# Fitting a minibinder to a Burkholderia NIPSNAP protein

How does a small protein settle onto a surface that is partly oily and partly charged? The site on our target, a NIPSNAP domain-containing protein from Burkholderia, spans helices and strands where aliphatic and aromatic side chains lie among arginines and acidic residues. Covering nonpolar groups is generally favorable, whereas stripping water from polar ones carries a cost.

The target sequence is: MFIEHRTYTIRPGKTLEYLDLYGRLGWPAHSEHSVCKGHYYSDVGQLCRVVSMWEYESLEDRAKRGAALRADPRWQEVIPQIASLVTDIQSNLLLPSSFWEETRK

The starting design, a helical minibinder of 72 residues, is: GEIDFENIEDPSDWDILEFALQRLMAESLSPKEAIAAYRNFAAMTKEEQRRLFRRMAGNERFREIVRELQGQ

Here is the predicted structure of the unmutated complex.
């Protein structure tokens, strides 16, 4: 199990447009195919950031869920529209700290 | 860094290439045409998609978008 921490930078002034597009079509598709652990945005100053965290069992699980997402008509409709609004993509695969794992058991 | 299309190890690199392709299509095509182009891409095998990205690496605008999405 790992967490994928995704950070998108959105074009200045376009965060609400991104959230509207993603929320209407992207989120229903994405959340049906993957386990979201949090989805947040920052809209103060230069912080045009949308941050989300997704749980996967393995890289194989991530690949299978990604393929299912790409085949979803809701995702297919929204991805070309949001692609012009995103100016930076970062993704990191994170493992839980041992003390966190012990705490949540 | 440069993306190694034969061995994509960074988890974000595939997503960056996919978004760069879609952003390039969105600049050139109508919304309906861009959706159709994405459906065609999604129907490709992973090897076909990798070959497409290799061809797009020769496109200057595509390379610019990739660098931007990498935070460069």
């Amino acid at each position: 199990m790992f967490i994928e921490h995704r950070t998108y930078t959105i074009r200045p002034g376009k965060t609400l447009e991104y959230l509207d597009l993603y929320g209407r079509l992207g989120w229903p598709a994405h959340s049906e195919h993957s386990v979201c652990k949090g989805h947040y945005y920052s809209d103060v100053g230069q912080l045009c950031r949308v941050v989300s965290m997704w749980e996967y069992e393995s890289l194989e699980d991530r690949a299978k869920r990604g393929a299912a997402l790409r085949a979803d008509p809701r995702w297919q409709e929204v991805i070309p529209q949001i692609a012009s609004l995103v100016t930076d993509i970062q993704s990191n695969l994170l493992l839980p700290s041992s003390f966190w794992e012990e705490t949540r058991k | 860094g440069e993306i190694d299309f034969e061995n994509i190890e960074d988890p974000s690199d595939w997503d960056i290439l996919e978004f760069a392709l879609q952003r390039l299509m969105a600049e050139s095509l109508s919304p309906k045409e861009a959706i159709a182009a994405y459906r065609n891409f999604a129907a490709m095998t992973k090897e076909e998609q990798r070959r497409l990205f290799r061809r797009m690496a020769g496109n200057e605008r595509f390379r610019e978008i990739v660098r931007e999405l990498q935070g460069q």

Each mutant is built from the best design so far, called the template, and compared with it. All structures and binding effects here are computed estimates that would take experiments to confirm.

## 1. Glutamine in place of Glu18

Q: Is it correct to say that glutamine in place of the binder's Glu18 outperforms the template in predicted binding?

A: No, it underperforms badly. Glu18, in the binder's first helix, forms a salt bridge with the target's Arg70. Glutamine has a similar shape but no charge, and the mutant has no reliable modelled position on the target. The negative charge therefore seems important, and Glu18 stays.

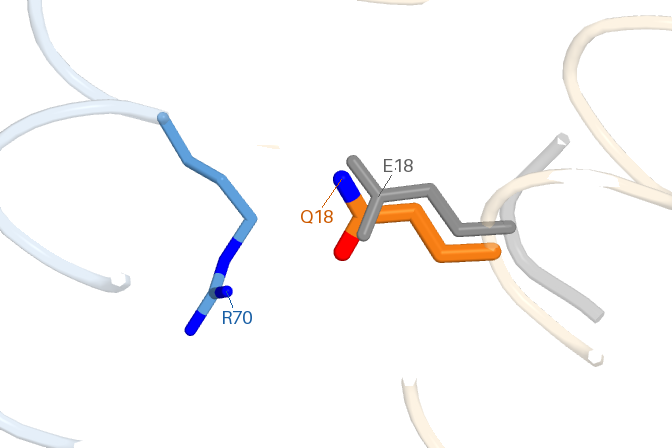
Glutamine in place of Glu18 near target Arg70, with the old side chain gray, the new one orange and the target's residue blue. Only one of the repeated predictions is pictured each time, with dashes for its possible hydrogen bonds; some don't hold up in repeat predictions, and the text doesn't count them.

## 2. Substitutions at Pro11, Glu68 and Leu69

Q: With asparagine in place of Pro11, aspartate in place of Glu68 and alanine in place of Leu69, is the binder predicted to be better, worse or the same?

A: Worse. In the template, Pro11 lies against target Leu93 and its backbone hydrogen-bonds to target Arg62. In the binder's fourth helix, Glu68 only grazes the target, while Leu69 rests on target Val86, Thr87 and Ile89 and shares a backbone hydrogen bond with Ile89. The mutant's placement is uncertain. Lost nonpolar packing is a plausible cause, but no single substitution can be blamed.

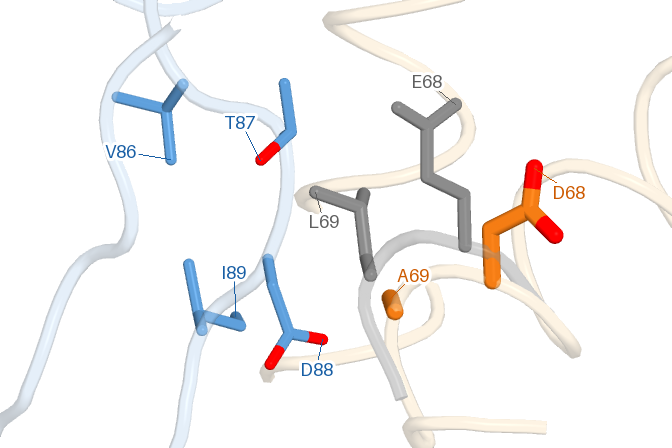
Alanine in place of Leu69 and aspartate in place of Glu68, with target Val86, Thr87, Asp88 and Ile89.

## 3. Glycine in place of Phe19

Q: Rate glycine in place of the binder's Phe19: does it help predicted binding, hurt it, or neither?

A: It hurts severely. Phe19 reaches from the first helix into a hydrophobic patch formed by the target's Tyr8, Ile79, Ala83, Val86 and Ile89. With glycine, no convincing complex emerges. Removing the side chain probably leaves that patch uncovered, and glycine may also loosen the helix.

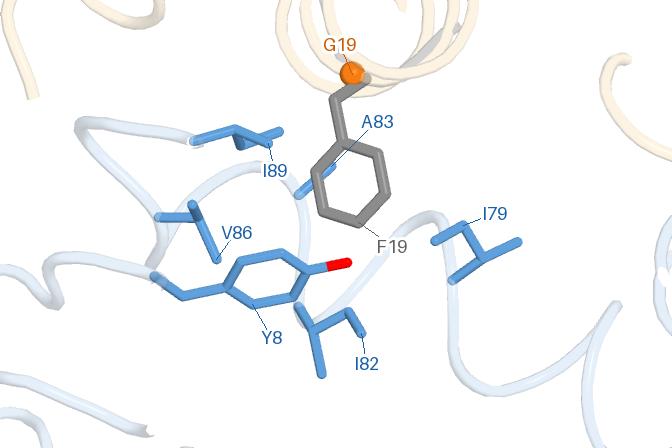
Glycine in place of Phe19, laid onto the template's pose, with target Tyr8, Ile79, Ala83, Val86 and Ile89.

## 4. Valine in place of Ile35

Q: How does predicted binding shift, if at all, with valine in place of the binder's Ile35?

A: It doesn't shift appreciably. Both side chains, in the second helix, lean on the target's Glu77, so isoleucine's extra carbon appears dispensable. Elsewhere, the salt bridge from binder Asp15 to target Arg6 disappears without an evident penalty. The template keeps Ile35.

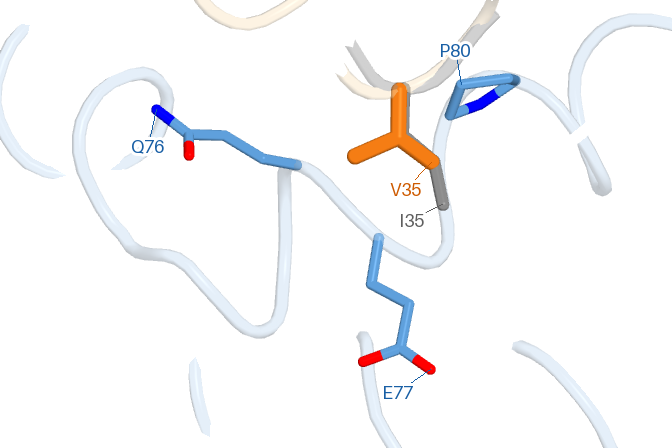
Valine in place of Ile35, with target Gln76, Glu77 and Pro80.

## 5. Tyrosine in place of Ala42

Q: Is a binder with tyrosine in place of Ala42 expected to outperform the template?

A: No, it is expected to fall far short. Ala42, in the second helix, sets its methyl group against the target's Arg70. The tyrosine mutant cannot be placed with confidence, which suggests there is too little room for a ring.

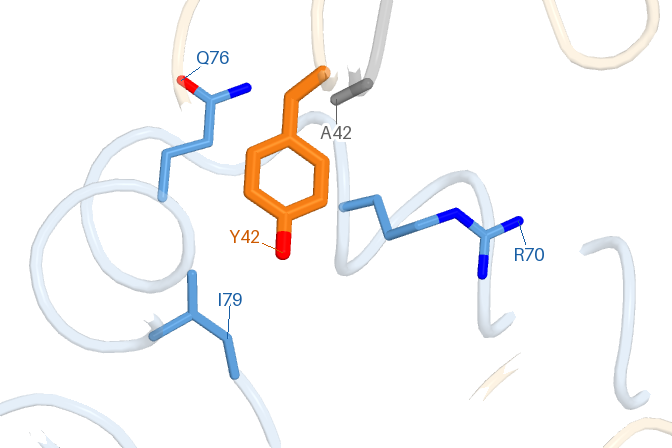
Tyrosine in place of Ala42, with target Arg70, Gln76 and Ile79.

## 6. Substitutions at Phe19, Tyr38 and Gln70

Q: Is modelled binding better, worse or the same when the binder has tyrosine in place of Phe19, aspartate in place of Tyr38 and tyrosine in place of Gln70?

A: Much worse. The template's Tyr38, in the second helix, hydrogen-bonds to target Trp75 and nestles against Trp75, Gln76 and Ile79. Binder Gln70 merely brushes target Asp88. The mutant, which has no dependable pose, trades the ring at position 38 for a short charged group and adds a hydroxyl at position 19. Either could be costly, but their effects are entangled here.

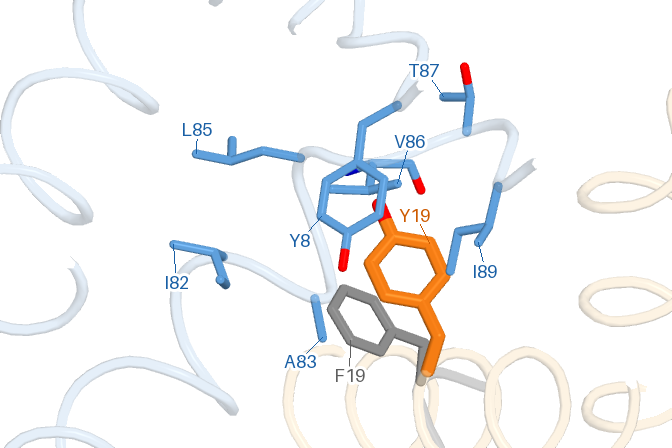
Tyrosine in place of Phe19 in the combined mutant, laid onto the template's pose, with target Tyr8, Ile82, Ala83, Val86 and Ile89.

## 7. Tyrosine in place of Phe19

Q: On its own, is tyrosine in place of the binder's Phe19 predicted to help, hurt or be neutral?

A: It is predicted to hurt greatly. Phenylalanine sits in the target's hydrophobic patch, yet with one added hydroxyl the bound arrangement becomes uncertain. The patch may lack the space or a suitably placed hydrogen-bond partner. This could account for the previous result, leaving the effects of the other substitutions there unknown.

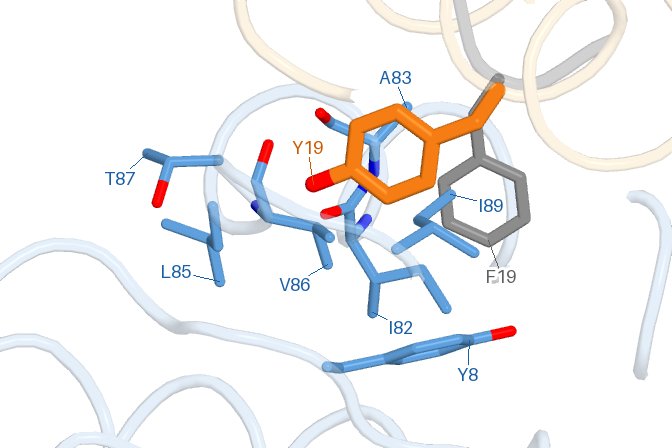
Tyrosine alone in place of Phe19, laid onto the template's pose, with target Tyr8, Ile82, Ala83, Val86 and Ile89.

## 8. Methionine in place of Ala42

Q: Which way, if any, does computed binding move with methionine in place of the binder's Ala42?

A: It moves sharply downward. Alanine fits against target Arg70, but methionine yields no trustworthy complex. Since a flexible chain and a rigid ring both fare poorly, size is the likely problem.

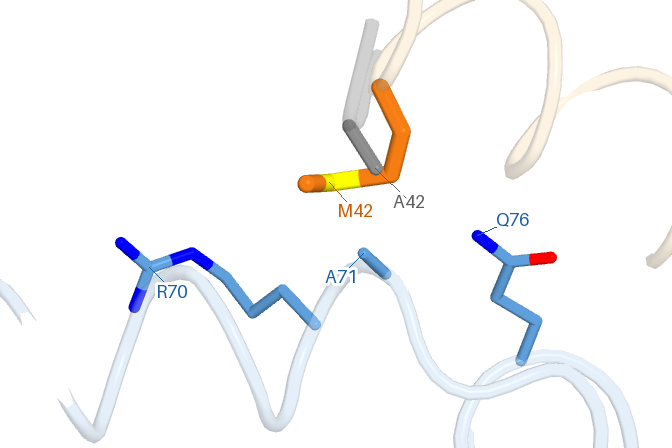
Methionine in place of Ala42, with target Arg70, Ala71 and Gln76.

## 9. Alanine in place of Gln22

Q: Does alanine in place of the binder's Gln22 outperform the template in predicted binding?

A: Yes, by a wide margin, and this mutant becomes the template. Both residues, in the first helix, only skim the target's Ile79, Pro80 and Ala83, so direct contacts don't explain the gain.

The surroundings do change. Binder Tyr38 now meets target Pro80, binder Arg39 hydrogen-bonds to the backbone of target Pro73, and binder Ala42 reaches target Gln76. Meanwhile, Tyr38 loses its hydrogen bond to target Trp75, and binder Pro11 and Ser12 lose some packing. Perhaps removing a longer polar side chain lets the helices settle more comfortably on this nonpolar stretch.

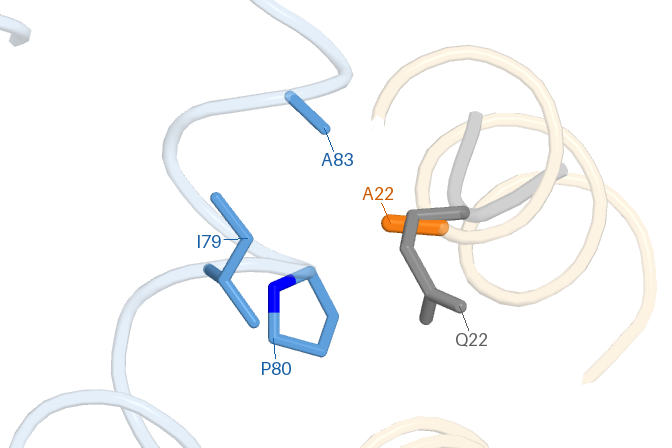
Alanine in place of Gln22, with target Ile79, Pro80 and Ala83.

## 10. Substitutions at Phe19, Arg23 and Ala34

Q: With methionine in place of Phe19, histidine in place of Arg23 and tyrosine in place of Ala34, is the binder expected to do better, worse or the same?

A: Far worse. While Phe19 fills the hydrophobic patch, the template's Arg23 lies along target Ala83 and Ser84 and hydrogen-bonds to the backbone of target Val86. Binder Ala34 just reaches target Pro80. Histidine may be too short for that hydrogen bond, or tyrosine too bulky, but with combined substitutions and no clear pose, the cause stays open.

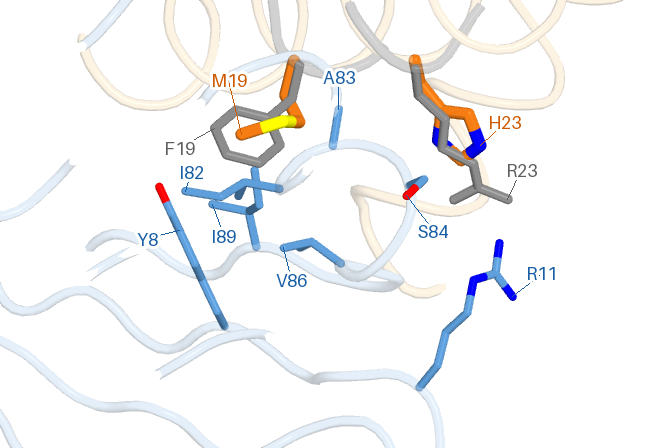
Methionine in place of Phe19 and histidine in place of Arg23, with target Tyr8, Arg11, Ala83, Ser84, Val86 and Ile89.

## 11. Substitutions at Phe19, Ala22 and Ile35

Q: Rate isoleucine in place of Phe19, phenylalanine in place of Ala22 and valine in place of Ile35: do they help the binder, hurt it, or neither?

A: They hurt predicted binding heavily. Ile19 keeps contact with target Ala83 and Ile89 but loses Tyr8, Ile79, Ile82 and Val86. Phe22 only grazes target Ala83, and Val35 still meets target Glu77. Binder Glu18 also stops packing against target Arg70. Poorer coverage of the patch and added bulk at position 22 could both contribute.

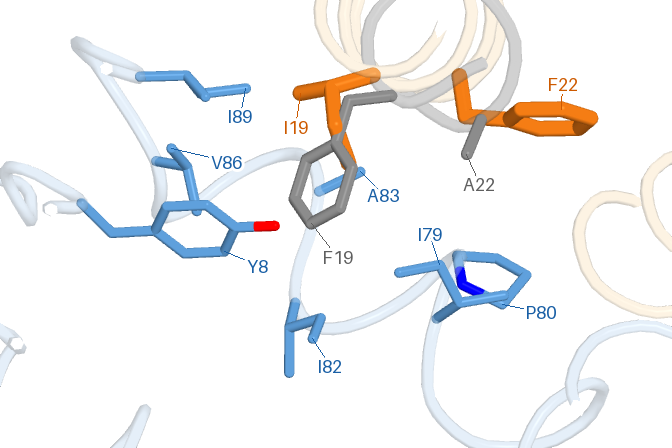
Isoleucine in place of Phe19 and phenylalanine in place of Ala22, with target Tyr8, Ile79, Pro80, Ala83 and Ile89.

## 12. Tyrosine in place of Leu69

Q: Can you tell me how predicted binding shifts, if at all, with tyrosine in place of the binder's Leu69?

A: It shifts upward, and Tyr69 joins Ala22 in the template. Tyrosine preserves leucine's packing against target Val86, Thr87 and Ile89, along with the backbone hydrogen bond to Ile89. It adds contact with target Asp88 and a hydrogen bond to the backbone of target Ala83. Nearby, binder Glu68 settles against target Thr87, while binder Phe19 loses target Val86. The benefit plausibly comes from a ring that covers the strand while its hydroxyl reaches a backbone partner.

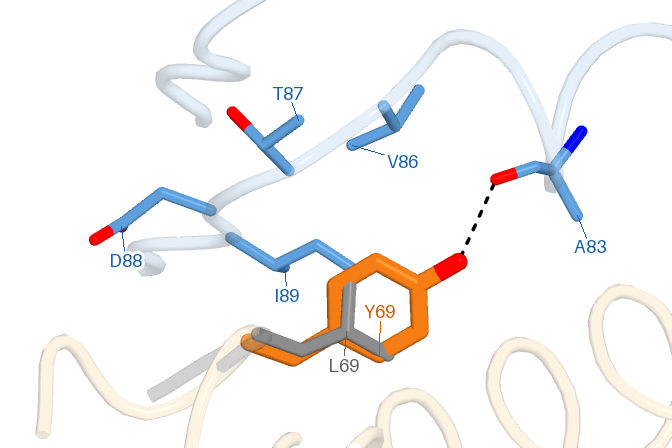
Tyrosine in place of Leu69, with target Ala83, Val86, Thr87, Asp88 and Ile89.

## 13. Serine in place of Ala37

Q: Is it fair to say that serine in place of the binder's Ala37 beats the template?

A: No, predicted binding is on par. Neither residue at this second-helix position keeps contact with the target, which probably explains why the hydroxyl matters little. Ala37 stays.

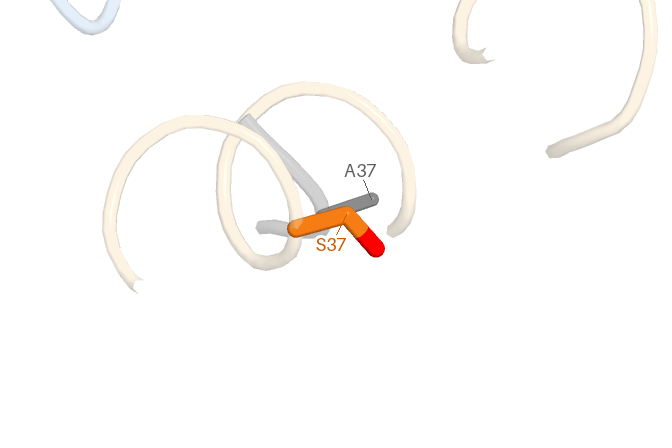
Serine in place of Ala37, with no target residue near enough to draw.

## 14. Proline in place of Glu60

Q: Is computed binding better, worse or the same with proline in place of the binder's Glu60?

A: About the same. This position in the fourth helix has no consistent target contact before or after. Proline often disrupts helices but appears tolerated here. The template is unchanged.

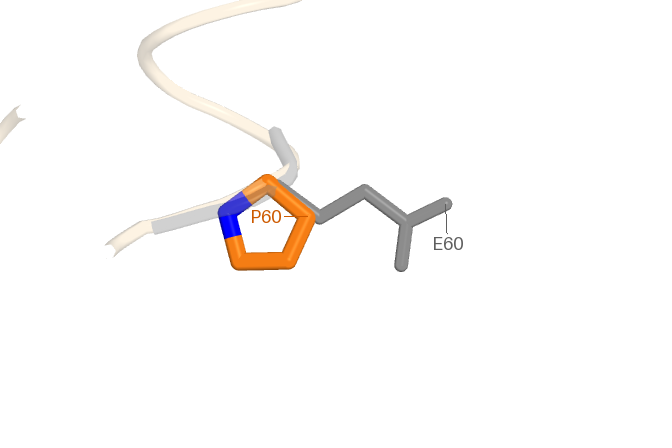
Proline in place of Glu60, with no target residue close enough to show.

## 15. Phenylalanine in place of Ala22

Q: Does phenylalanine in place of the binder's Ala22, by itself, help, hurt or make no difference?

A: It hurts predicted binding badly. In the current template, Ala22 tucks against target Ile79, whereas phenylalanine only brushes target Pro80 and Ala83. Binder Arg23 and Arg39 lose their hydrogen bonds to the target's backbone, and binder Glu18 loses its packing against target Arg70. Renewed contact between binder Tyr38 and target Trp75 does not compensate. The ring probably nudges the binder out of position, consistent with alanine also outdoing the larger glutamine.

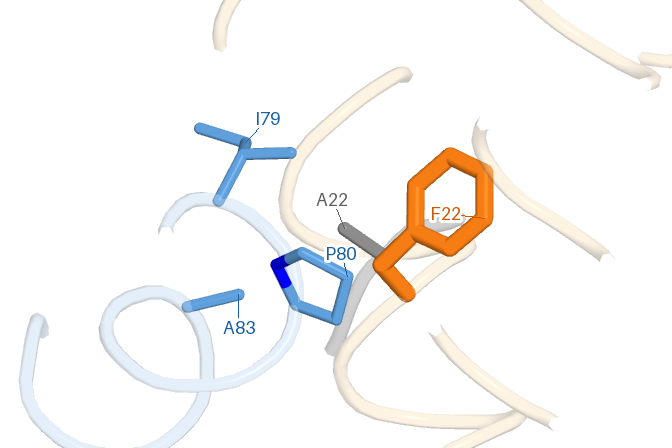
Phenylalanine in place of Ala22, with target Ile79, Pro80 and Ala83.

## 16. Glutamine in place of Phe19

Q: How, if at all, does modelled binding change with glutamine in place of the binder's Phe19?

A: It drops steeply. Phenylalanine presses against target Tyr8, Ile79, Ala83 and Ile89, while glutamine hydrogen-bonds to Tyr8 and keeps its packing only with Ile89. New hydrogen bonds also link binder Ser12 to target Ser91 and the backbone of binder Gly71 to target Asp88. These polar gains apparently cannot replace the lost hydrophobic contact.

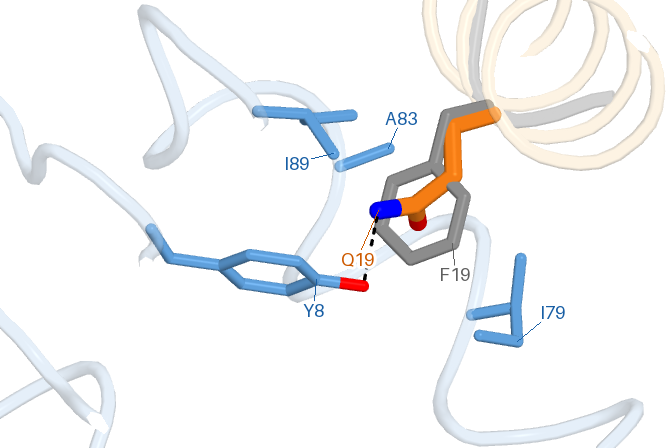
Glutamine in place of Phe19, with target Tyr8, Ile79, Ala83 and Ile89.

## 17. Glutamine in place of Ser12

Q: Is glutamine in place of the binder's Ser12 predicted to outperform the template?

A: No, the two are roughly level. Serine, in the first helix, scarcely reaches target Ser91, while the longer glutamine rests against it. That contact seems to add little, and Ser12 stays.

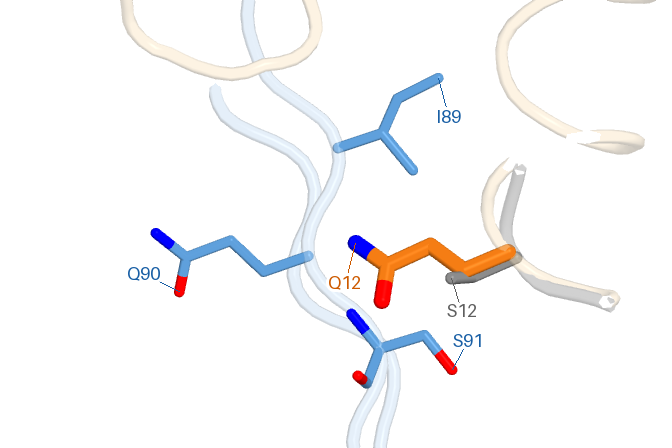
Glutamine in place of Ser12, with target Ile89, Gln90 and Ser91.

## 18. Substitutions at Phe19, Ile35 and Glu60

Q: Is predicted binding better, worse or the same when the binder has methionine in place of Phe19, alanine in place of Ile35 and proline in place of Glu60?

A: Better, and all three enter the template. Met19 retains phenylalanine's contacts with target Tyr8, Ile79, Ala83 and Ile89. Ala35 still meets target Glu77, and Pro60 makes no lasting contact. Binder Ala34 gains packing against target Pro80, while binder Arg39 loses its hydrogen bond to target Pro73.

Proline alone is neutral, which points toward the other two without separating them. Flexible methionine may mold itself to the patch, or alanine may let the second helix approach more closely. Methionine's compatibility here also suggests that mutant 10 suffers from its other substitutions or its different template.

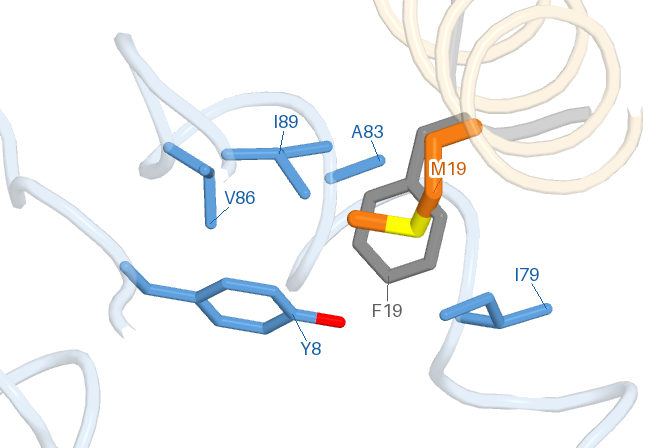
Methionine in place of Phe19, with target Tyr8, Ile79, Ala83, Val86 and Ile89.

## 19. Substitutions at Ser12, Lys46 and Met56

Q: Rate glutamine in place of Ser12, proline in place of Lys46 and glutamate in place of Met56: helpful to the binder, harmful or neutral?

A: Neutral for predicted binding. Ser12 has no persistent contact in this template, while Gln12 lies against target Ser91 and hydrogen-bonds to the backbone of target Ile89. Positions 46 and 56, in the binder's third helix, stay off the interface. The new hydrogen bond may merely replace one with water, and the template is retained.

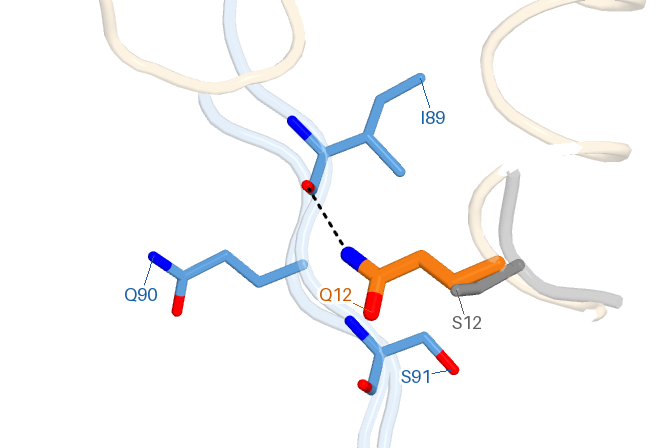
Glutamine in place of Ser12 in the combined mutant, with target Ile89, Gln90 and Ser91.

## What this target wants from a binder

The best design overall is mutant 18, which differs from the start by Met19, Ala22, Ala35, Pro60 and Tyr69. It has a confidently modelled interface and is predicted to bind far better than the starting design.

Its sequence is: GEIDFENIEDPSDWDILEMALARLMAESLSPKEAAAAYRNFAAMTKEEQRRLFRRMAGNPRFREIVREYQGQ

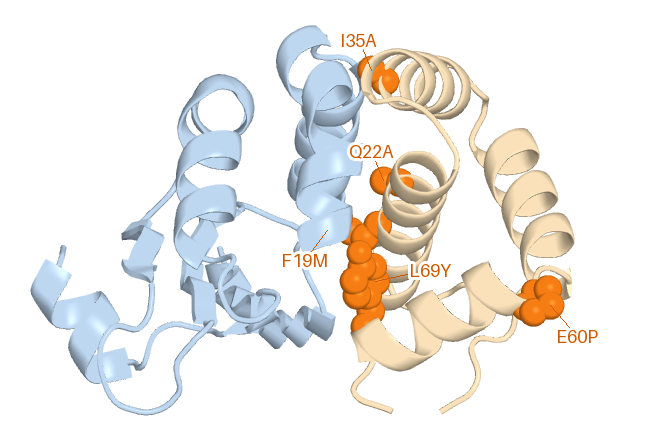
The final complex, with the target pale blue, the binder pale orange and the side chains that differ from the start as orange spheres.

The predictions favor a hydrophobic anchor at binder position 19, either methionine or phenylalanine, covering the target's Tyr8, Ile79, Ala83 and Ile89. They also favor a negative charge at position 18 facing target Arg70, and tyrosine at position 69, where it covers the target's strand and hydrogen-bonds to the backbone of target Ala83. Small side chains matter too, with alanine the best of those tried at positions 22 and 42, and sufficient at 35.

Around this core, binder Asp15 forms salt bridges with target Arg6 and Arg62, binder Arg23 hydrogen-bonds to the backbone of target Val86, and binder Tyr38 lies against target Trp75, Gln76 and Ile79. These look worth preserving, though none is tested alone.

The predictions argue against neutralizing the binder's Glu18, adding bulk at 22 or 42, or giving position 19 a polar group or no side chain. Extra contacts at position 12 and the substitutions tried away from the interface offer little. The favored binder covers the oily patch, pairs the nearby charge and keeps its side chains short where its helices pass closest to the target.